User: What is the target?

Expert: It is a flagellar brake protein from Bacillaceae, possibly just one domain. The site combines strands rich in aromatic side chains with an adjoining loop.

User: Here is the target: MIRIQRREYVRVDTTLDVAVHPLENEFLPFSAVTADISAGGAAILIPNSTQLSQDQELVIWFSLPFQDENIDYIKVEAKILRLIPAENVRFYKVPLQFKNIDELTRQKLIRFCFQQQIQMRRKGLMAE

And the starting nanobody: EVQLVESGGGLVQAGGSLRLSCVASGITLSNNFSAWYRQPPGNERDWVATIFYDITSYADSVKGRFTVSRDNAKNTLYLQMNSLEPEDTATYYCWDLSHQIWGQGTLVTVSS

In silico complex, binder last:
Amino acid sequence: MIRIQRREYVRVDTTLDVAVHPLENEFLPFSAVTADISAGGAAILIPNSTQLSQDQELVIWFSLPFQDENIDYIKVEAKILRLIPAENVRFYKVPLQFKNIDELTRQKLIRFCFQQQIQMRRKGLMAE
Amino acid sequence: EVQLVESGGGLVQAGGSLRLSCVASGITLSNNFSAWYRQPPGNERDWVATIFYDITSYADSVKGRFTVSRDNAKNTLYLQMNSLEPEDTATYYCWDLSHQIWGQGTLVTVSS
């Protein structure tokens, strides 16, 4: 049986403001931005001075603005997959895997990413 | 001038209740990411509760006993503390993410 290459969720290169929160008391919450997001994860940009590590778990809080002016508010647990130096070497690009996400939250992310993909295709920003 | 001022602390018997207030001036708390922390005597500050719009989160030690809320018209953050225990004794601080500022704190002492 030939396995289809895994592509579970649409991923979009969109910038969202996020609050990064510890699970307990490991650090003070701080602001970051996404480089991309899907219903399964996101990549965020954080300063390289941050004392975060691979496999560390955290929570991100953010808004999903939709074109119909509806806004969904999201809180989701995530795990740091790795820390990759960004183009600006003062920052890391940090891919996150979402954990323990409920189905309602996942559907909100799916809908958001789909609408963003359509918008990007209309503007020629995304070739697929 | 940006300032957060906590109030409502005091001495209370175990099992009692207190309501803390945090009034902001020079900034707007409306729908912002805001939090309560506490510092027990001789210890570091511990996270207690966070609010963002209508979403809240609580440390395990206070779940079911504490409730964070906000009154946007009064630019005030609240912490309702019920079923207080001696380990809740601490100086309580409010904190705002956008400006990364703390209040001066309000002391809560829970006697057995």

How do they meet?

Expert: Numbering each chain sequentially, the binder's CDR1 and CDR2 cover the strands around target His21, Trp61 and Tyr73, while CDR3 and framework residues meet the loop around target Leu28 and Pro29. All structures here are modelled, and every effect on binding is computed from them rather than measured.

User: What does S98Y do in CDR3?

Expert: Predicted affinity increases. Neither serine nor tyrosine keeps a steady contact with the target, so the contacts do not explain the gain. This mutant becomes the template, the design that further mutations build on.

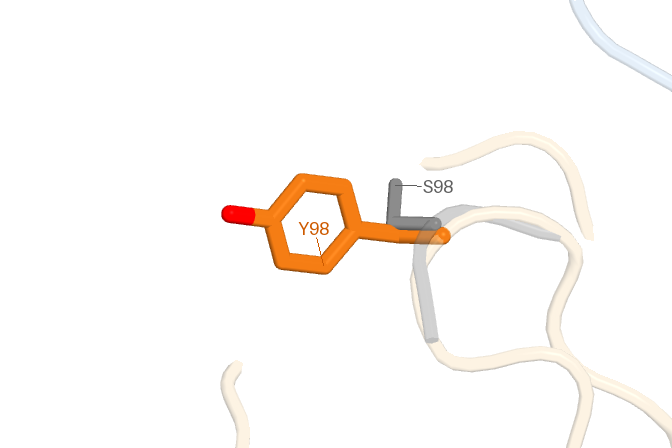
S98Y, with the old side chain gray and the new orange; target residues, blue in close-ups, are too distant to appear. These views use one predicted model apiece and draw its polar contacts as dashes; the description keeps to bonds found in a majority of the models.

User: And W95M, also in CDR3?

Expert: Predicted binding is much weaker. Binder Trp95 rests against target Leu28 and Pro29, whereas the methionine mutant cannot be placed reliably. The broad ring probably helps seat the binder on this loop.

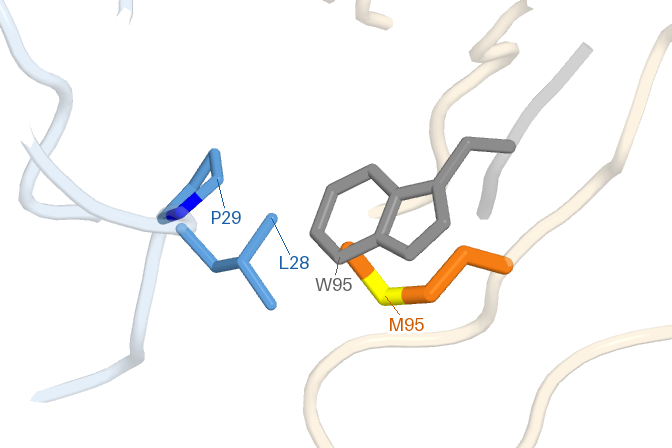
W95M beside target Leu28 and Pro29.

User: What about I55H in CDR2?

Expert: It comes out far behind in the prediction. Isoleucine touches target Trp61, Tyr73, Ile74 and Lys75; histidine keeps only the two aromatics. A polar ring seems to fill this largely nonpolar patch less well.

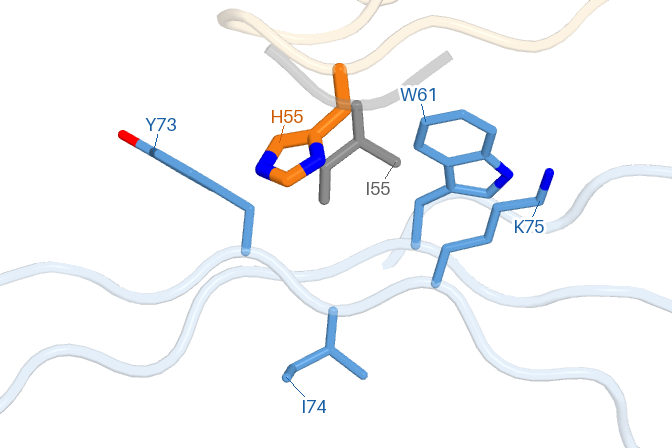
I55H with target Trp61, Tyr73, Ile74 and Lys75.

User: How does W95I fare?

Expert: It is a far poorer predicted binder. Tryptophan's packing on target Leu28 and Pro29 gives way to an uncertain binding arrangement, suggesting that hydrophobicity alone is insufficient here.

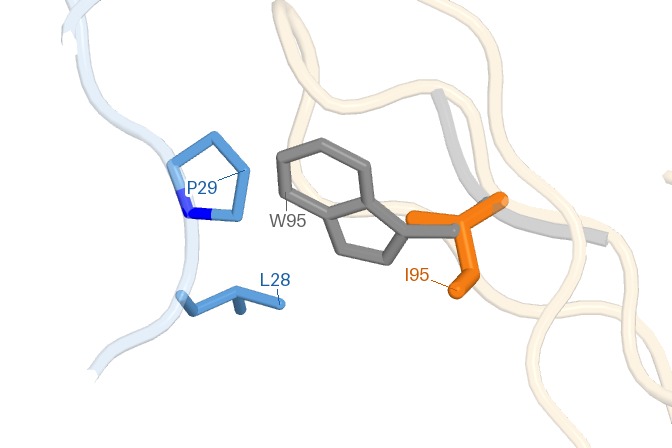
W95I laid onto the template's pose, with target Leu28 and Pro29.

User: What happens with F33H in CDR1?

Expert: Predicted affinity decreases sharply. Both rings contact target Ala19, His21, Pro29 and Trp61, but binder Thr50 stops packing against target His21, and binder Thr56 loses its backbone hydrogen bond to target Lys75. Added polarity at this central position may unsettle its surroundings.

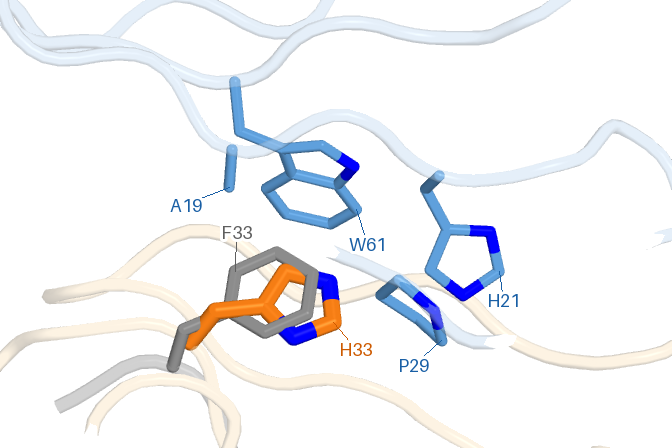
F33H among target Ala19, His21, Pro29 and Trp61.

User: And T50I in CDR2?

Expert: Predicted binding is weaker. Isoleucine preserves threonine's packing against target His21 and Trp61 but cannot hydrogen-bond to that histidine. Binder Trp47 and Thr56 also lose hydrogen bonds, and new ones from binder Arg45 and Ser57 apparently do not compensate.

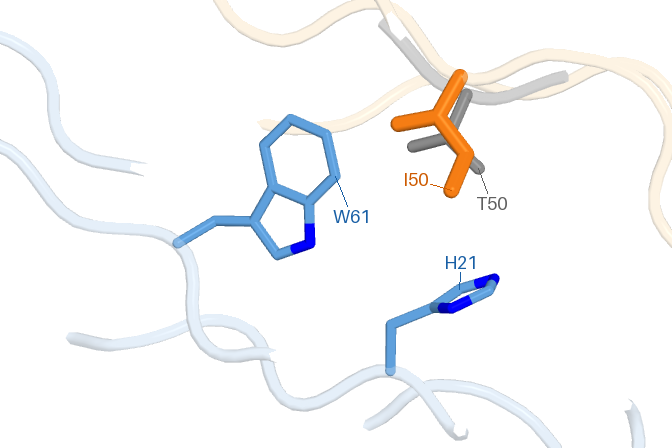
T50I beside target His21 and Trp61.

User: What does F33Y do?

Expert: This mutant falls far behind in the prediction. Tyrosine retains phenylalanine's contacts and hydrogen-bonds to target His21, but binder Thr50 loses its hold on that histidine, and binder Tyr37 leaves target Leu28. The new hydroxyl may displace an existing partner.

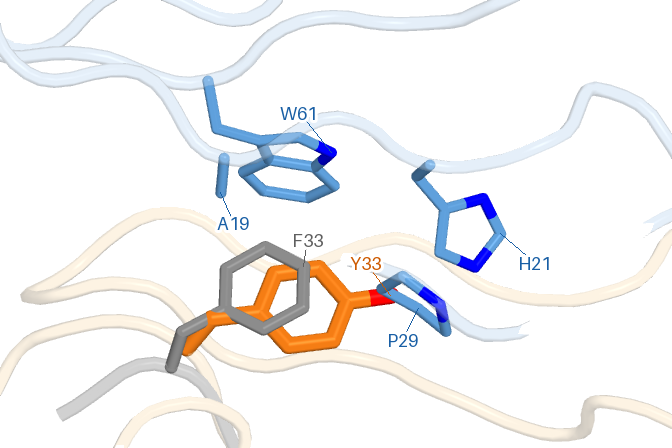
F33Y among target Ala19, His21, Pro29 and Trp61.

User: How about F52M in CDR2?

Expert: Predicted affinity is essentially unchanged, so the template keeps phenylalanine. Methionine maintains the packing on target Trp61 and Phe62 and also reaches target Tyr73, which gains a hydrogen bond from binder Asn31. A long, flexible chain can apparently stand in for the ring.

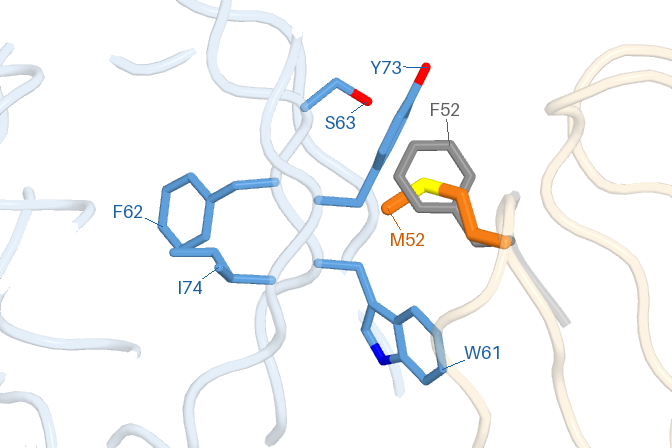
F52M with target Trp61, Phe62, Ser63, Tyr73 and Ile74.

User: And T50V?

Expert: It is a poorer predicted binder. Valine nearly matches threonine's shape and still touches target His21 and Trp61, but the hydrogen bond to that histidine disappears, and others nearby rearrange. Together with T50I, this suggests the hydroxyl matters.

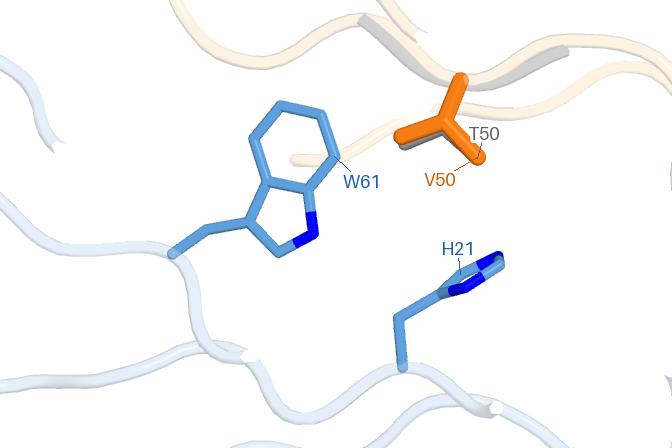
T50V beside target His21 and Trp61.

User: What about L97P in CDR3?

Expert: Predicted affinity decreases greatly. Leucine spans target Ala19 and Phe30, while proline meets target Pro29 and Phe30. Binder Phe33 also loses target His21 and Trp61, so despite some new contacts, proline's short, rigid ring may shift the interface core.

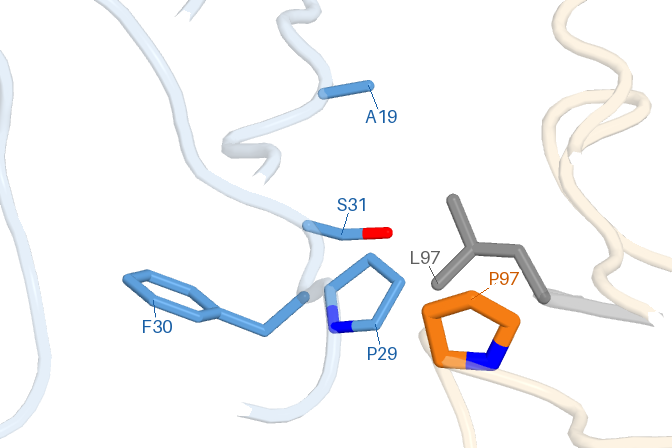
L97P with target Ala19, Pro29, Phe30 and Ser31.

User: How does Y53H in CDR2 fare?

Expert: It comes out ahead in the prediction and joins S98Y in the template. Both rings lie against target Tyr73. The smaller one seems sufficient, though the contacts do not reveal why it is preferred.

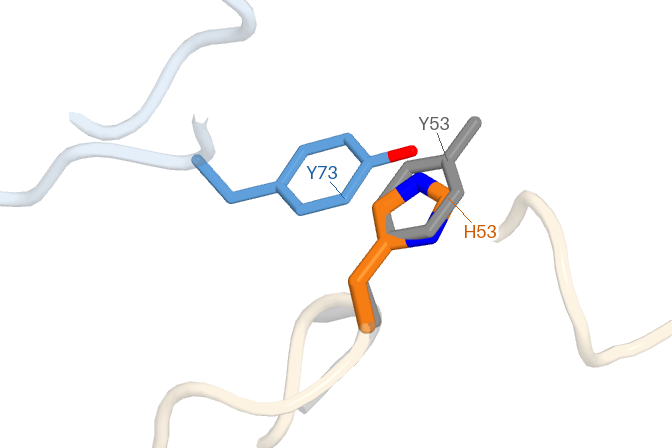
Y53H beside target Tyr73.

User: And W95Y?

Expert: Predicted binding is far weaker. Tyrosine keeps target Leu28 but misses Pro29, and binder Tyr37 loses its own contact with that leucine. A single ring appears too small to cover both loop residues.

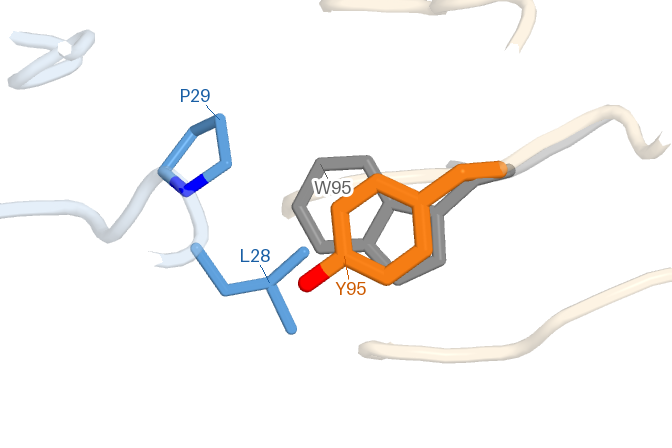
W95Y beside target Leu28 and Pro29.

User: What does F52T do?

Expert: It gives a much poorer predicted binder. In this template, phenylalanine lies against target Trp61, Phe62 and Tyr73; with threonine, no dependable pose emerges. The short, polar side chain probably cannot span that aromatic surface.

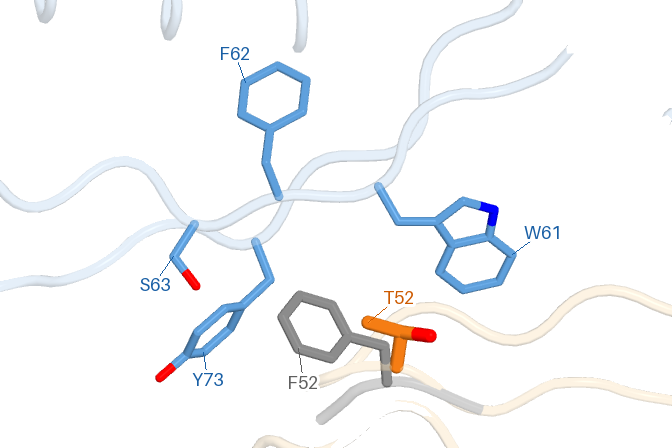
F52T laid onto the template's pose, with target Trp61, Phe62, Ser63 and Tyr73.

User: What about S57T in CDR2?

Expert: Predicted affinity decreases steeply. Either residue touches target Trp61, but the backbone hydrogen bond from binder Thr56 to target Lys75 is lost. The extra methyl group may nudge the neighboring backbone out of position.

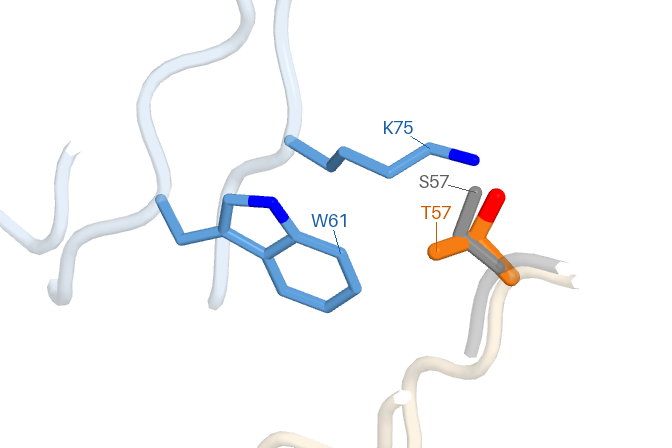
S57T beside target Trp61 and Lys75.

User: And F33Y on the template that now carries His53?

Expert: It comes out behind in the prediction, by less than before. Tyrosine again keeps the ring's packing and bonds to target His21 while binder Thr50 loses that partner. Target Lys75 also trades its hydrogen bond with binder Thr56 for one with binder Ser57.

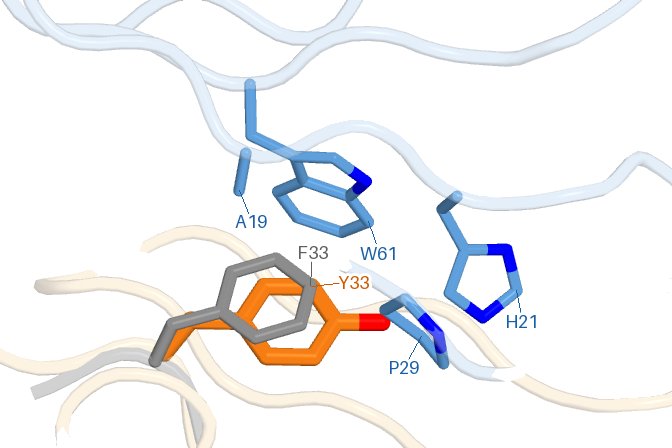
F33Y with target Ala19, His21, Pro29 and Trp61.

User: How does F52L fare?

Expert: Predicted binding is much weaker. Where phenylalanine covers target Trp61, Phe62 and Tyr73, leucine leaves the complex without a trustworthy arrangement. Since methionine is tolerated, leucine's branching or shorter reach may be the problem.

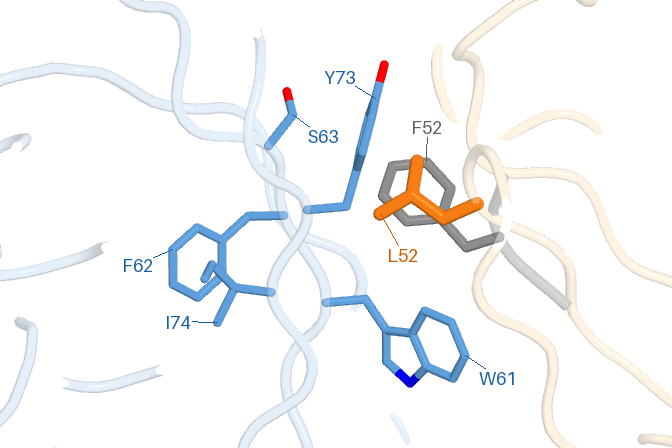
F52L with target Trp61, Phe62, Ser63, Tyr73 and Ile74.

User: And F52Y?

Expert: It comes out about level in the prediction and is not kept. Tyrosine retains target Trp61 and Phe62 and hydrogen-bonds to target Ser63. It stops packing against target Tyr73, which gains a hydrogen bond with binder His53. The gains and loss may cancel.

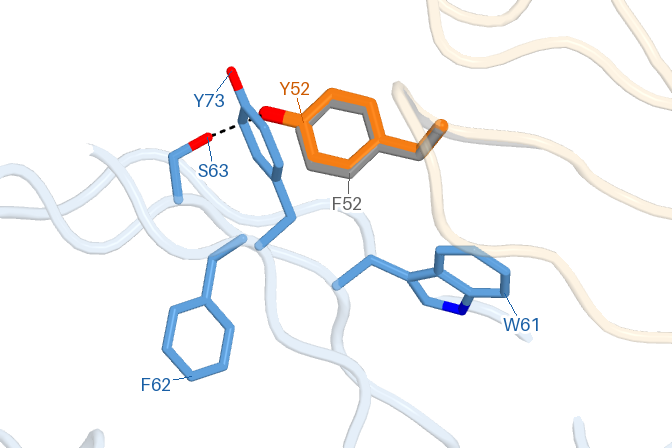
F52Y with target Trp61, Phe62, Ser63 and Tyr73.

User: What happens with L97V?

Expert: The mutant is a far poorer predicted binder. Like proline, valine keeps target Phe30 but exchanges Ala19 for Pro29. Binder Phe33 and Trp95 both lose target Pro29, and the former also loses target His21. Leucine's reach probably lets these neighbors stay seated.

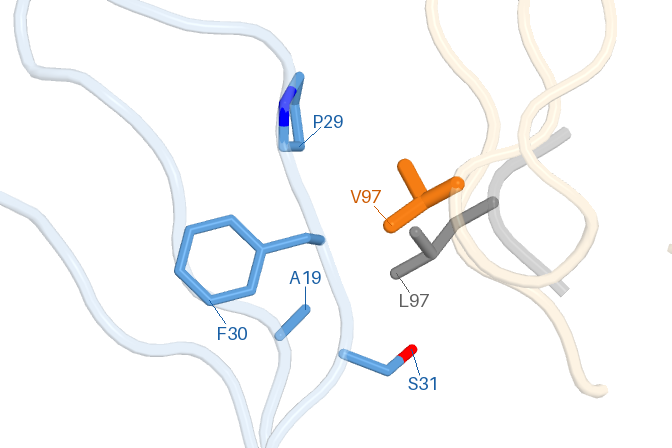
L97V with target Ala19, Pro29, Phe30 and Ser31.

User: What about F52W?

Expert: Predicted affinity increases, and the mutation enters the template. Tryptophan keeps phenylalanine's contacts with target Trp61, Phe62 and Tyr73 and extends to Ser63. Its larger flat face plausibly covers these strands more fully.

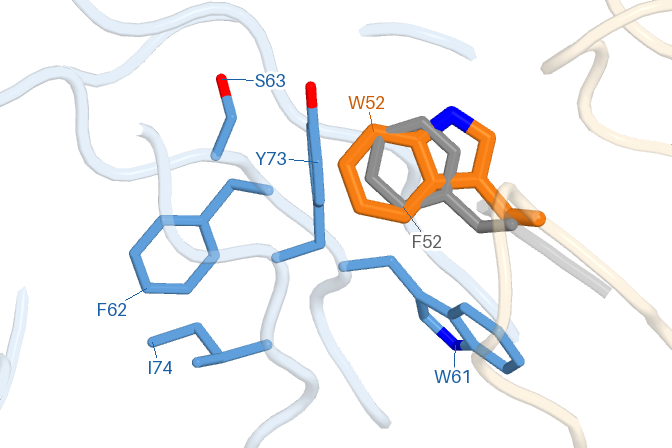
F52W with target Trp61, Phe62, Ser63, Tyr73 and Ile74.

User: Which design is best overall?

Expert: The one combining F52W, Y53H and S98Y. Its predicted binding is much stronger than the starting nanobody's, and its interface is modelled with confidence.

Its sequence is: EVQLVESGGGLVQAGGSLRLSCVASGITLSNNFSAWYRQPPGNERDWVATIWHDITSYADSVKGRFTVSRDNAKNTLYLQMNSLEPEDTATYYCWDLYHQIWGQGTLVTVSS

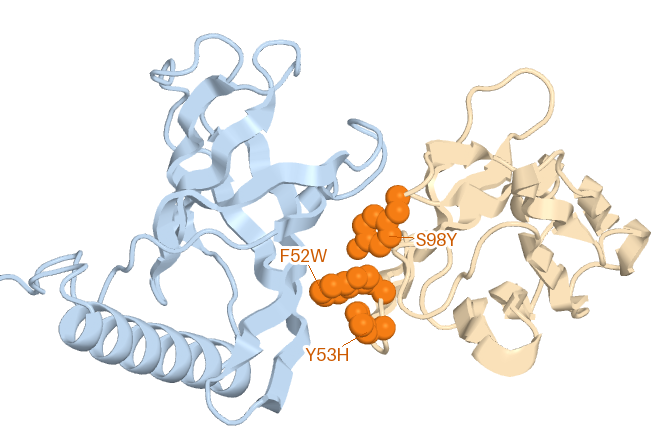
The final complex, with the target pale blue, the binder pale orange and the mutated side chains as orange spheres.

User: What does this target want from a binder?

Expert: The predictions favor broad rings on both parts of the site: binder Trp52 across the strands around target Trp61, and binder Trp95 on the loop at target Leu28 and Pro29. Methionine or tyrosine can replace phenylalanine at binder position 52, but threonine and leucine fare badly, as does every replacement tried at 95.

Between these patches, they favor nonpolar Phe33 in the binder, with Thr50 offering a hydroxyl to target His21 and Leu97 reaching target Ala19. Along CDR2, they prefer hydrophobic Ile55 and small Ser57 on either side of the backbone hydrogen bond to target Lys75. Binder His53 and Tyr98 also improve predicted binding, for reasons the contacts leave open.

The changes to avoid in the binder, by these predictions, are polar rings at 33 or 55, losing the hydroxyl at 50, branching at 57 and shortening 97. Even a new hydrogen bond can be a poor trade when it displaces an existing one.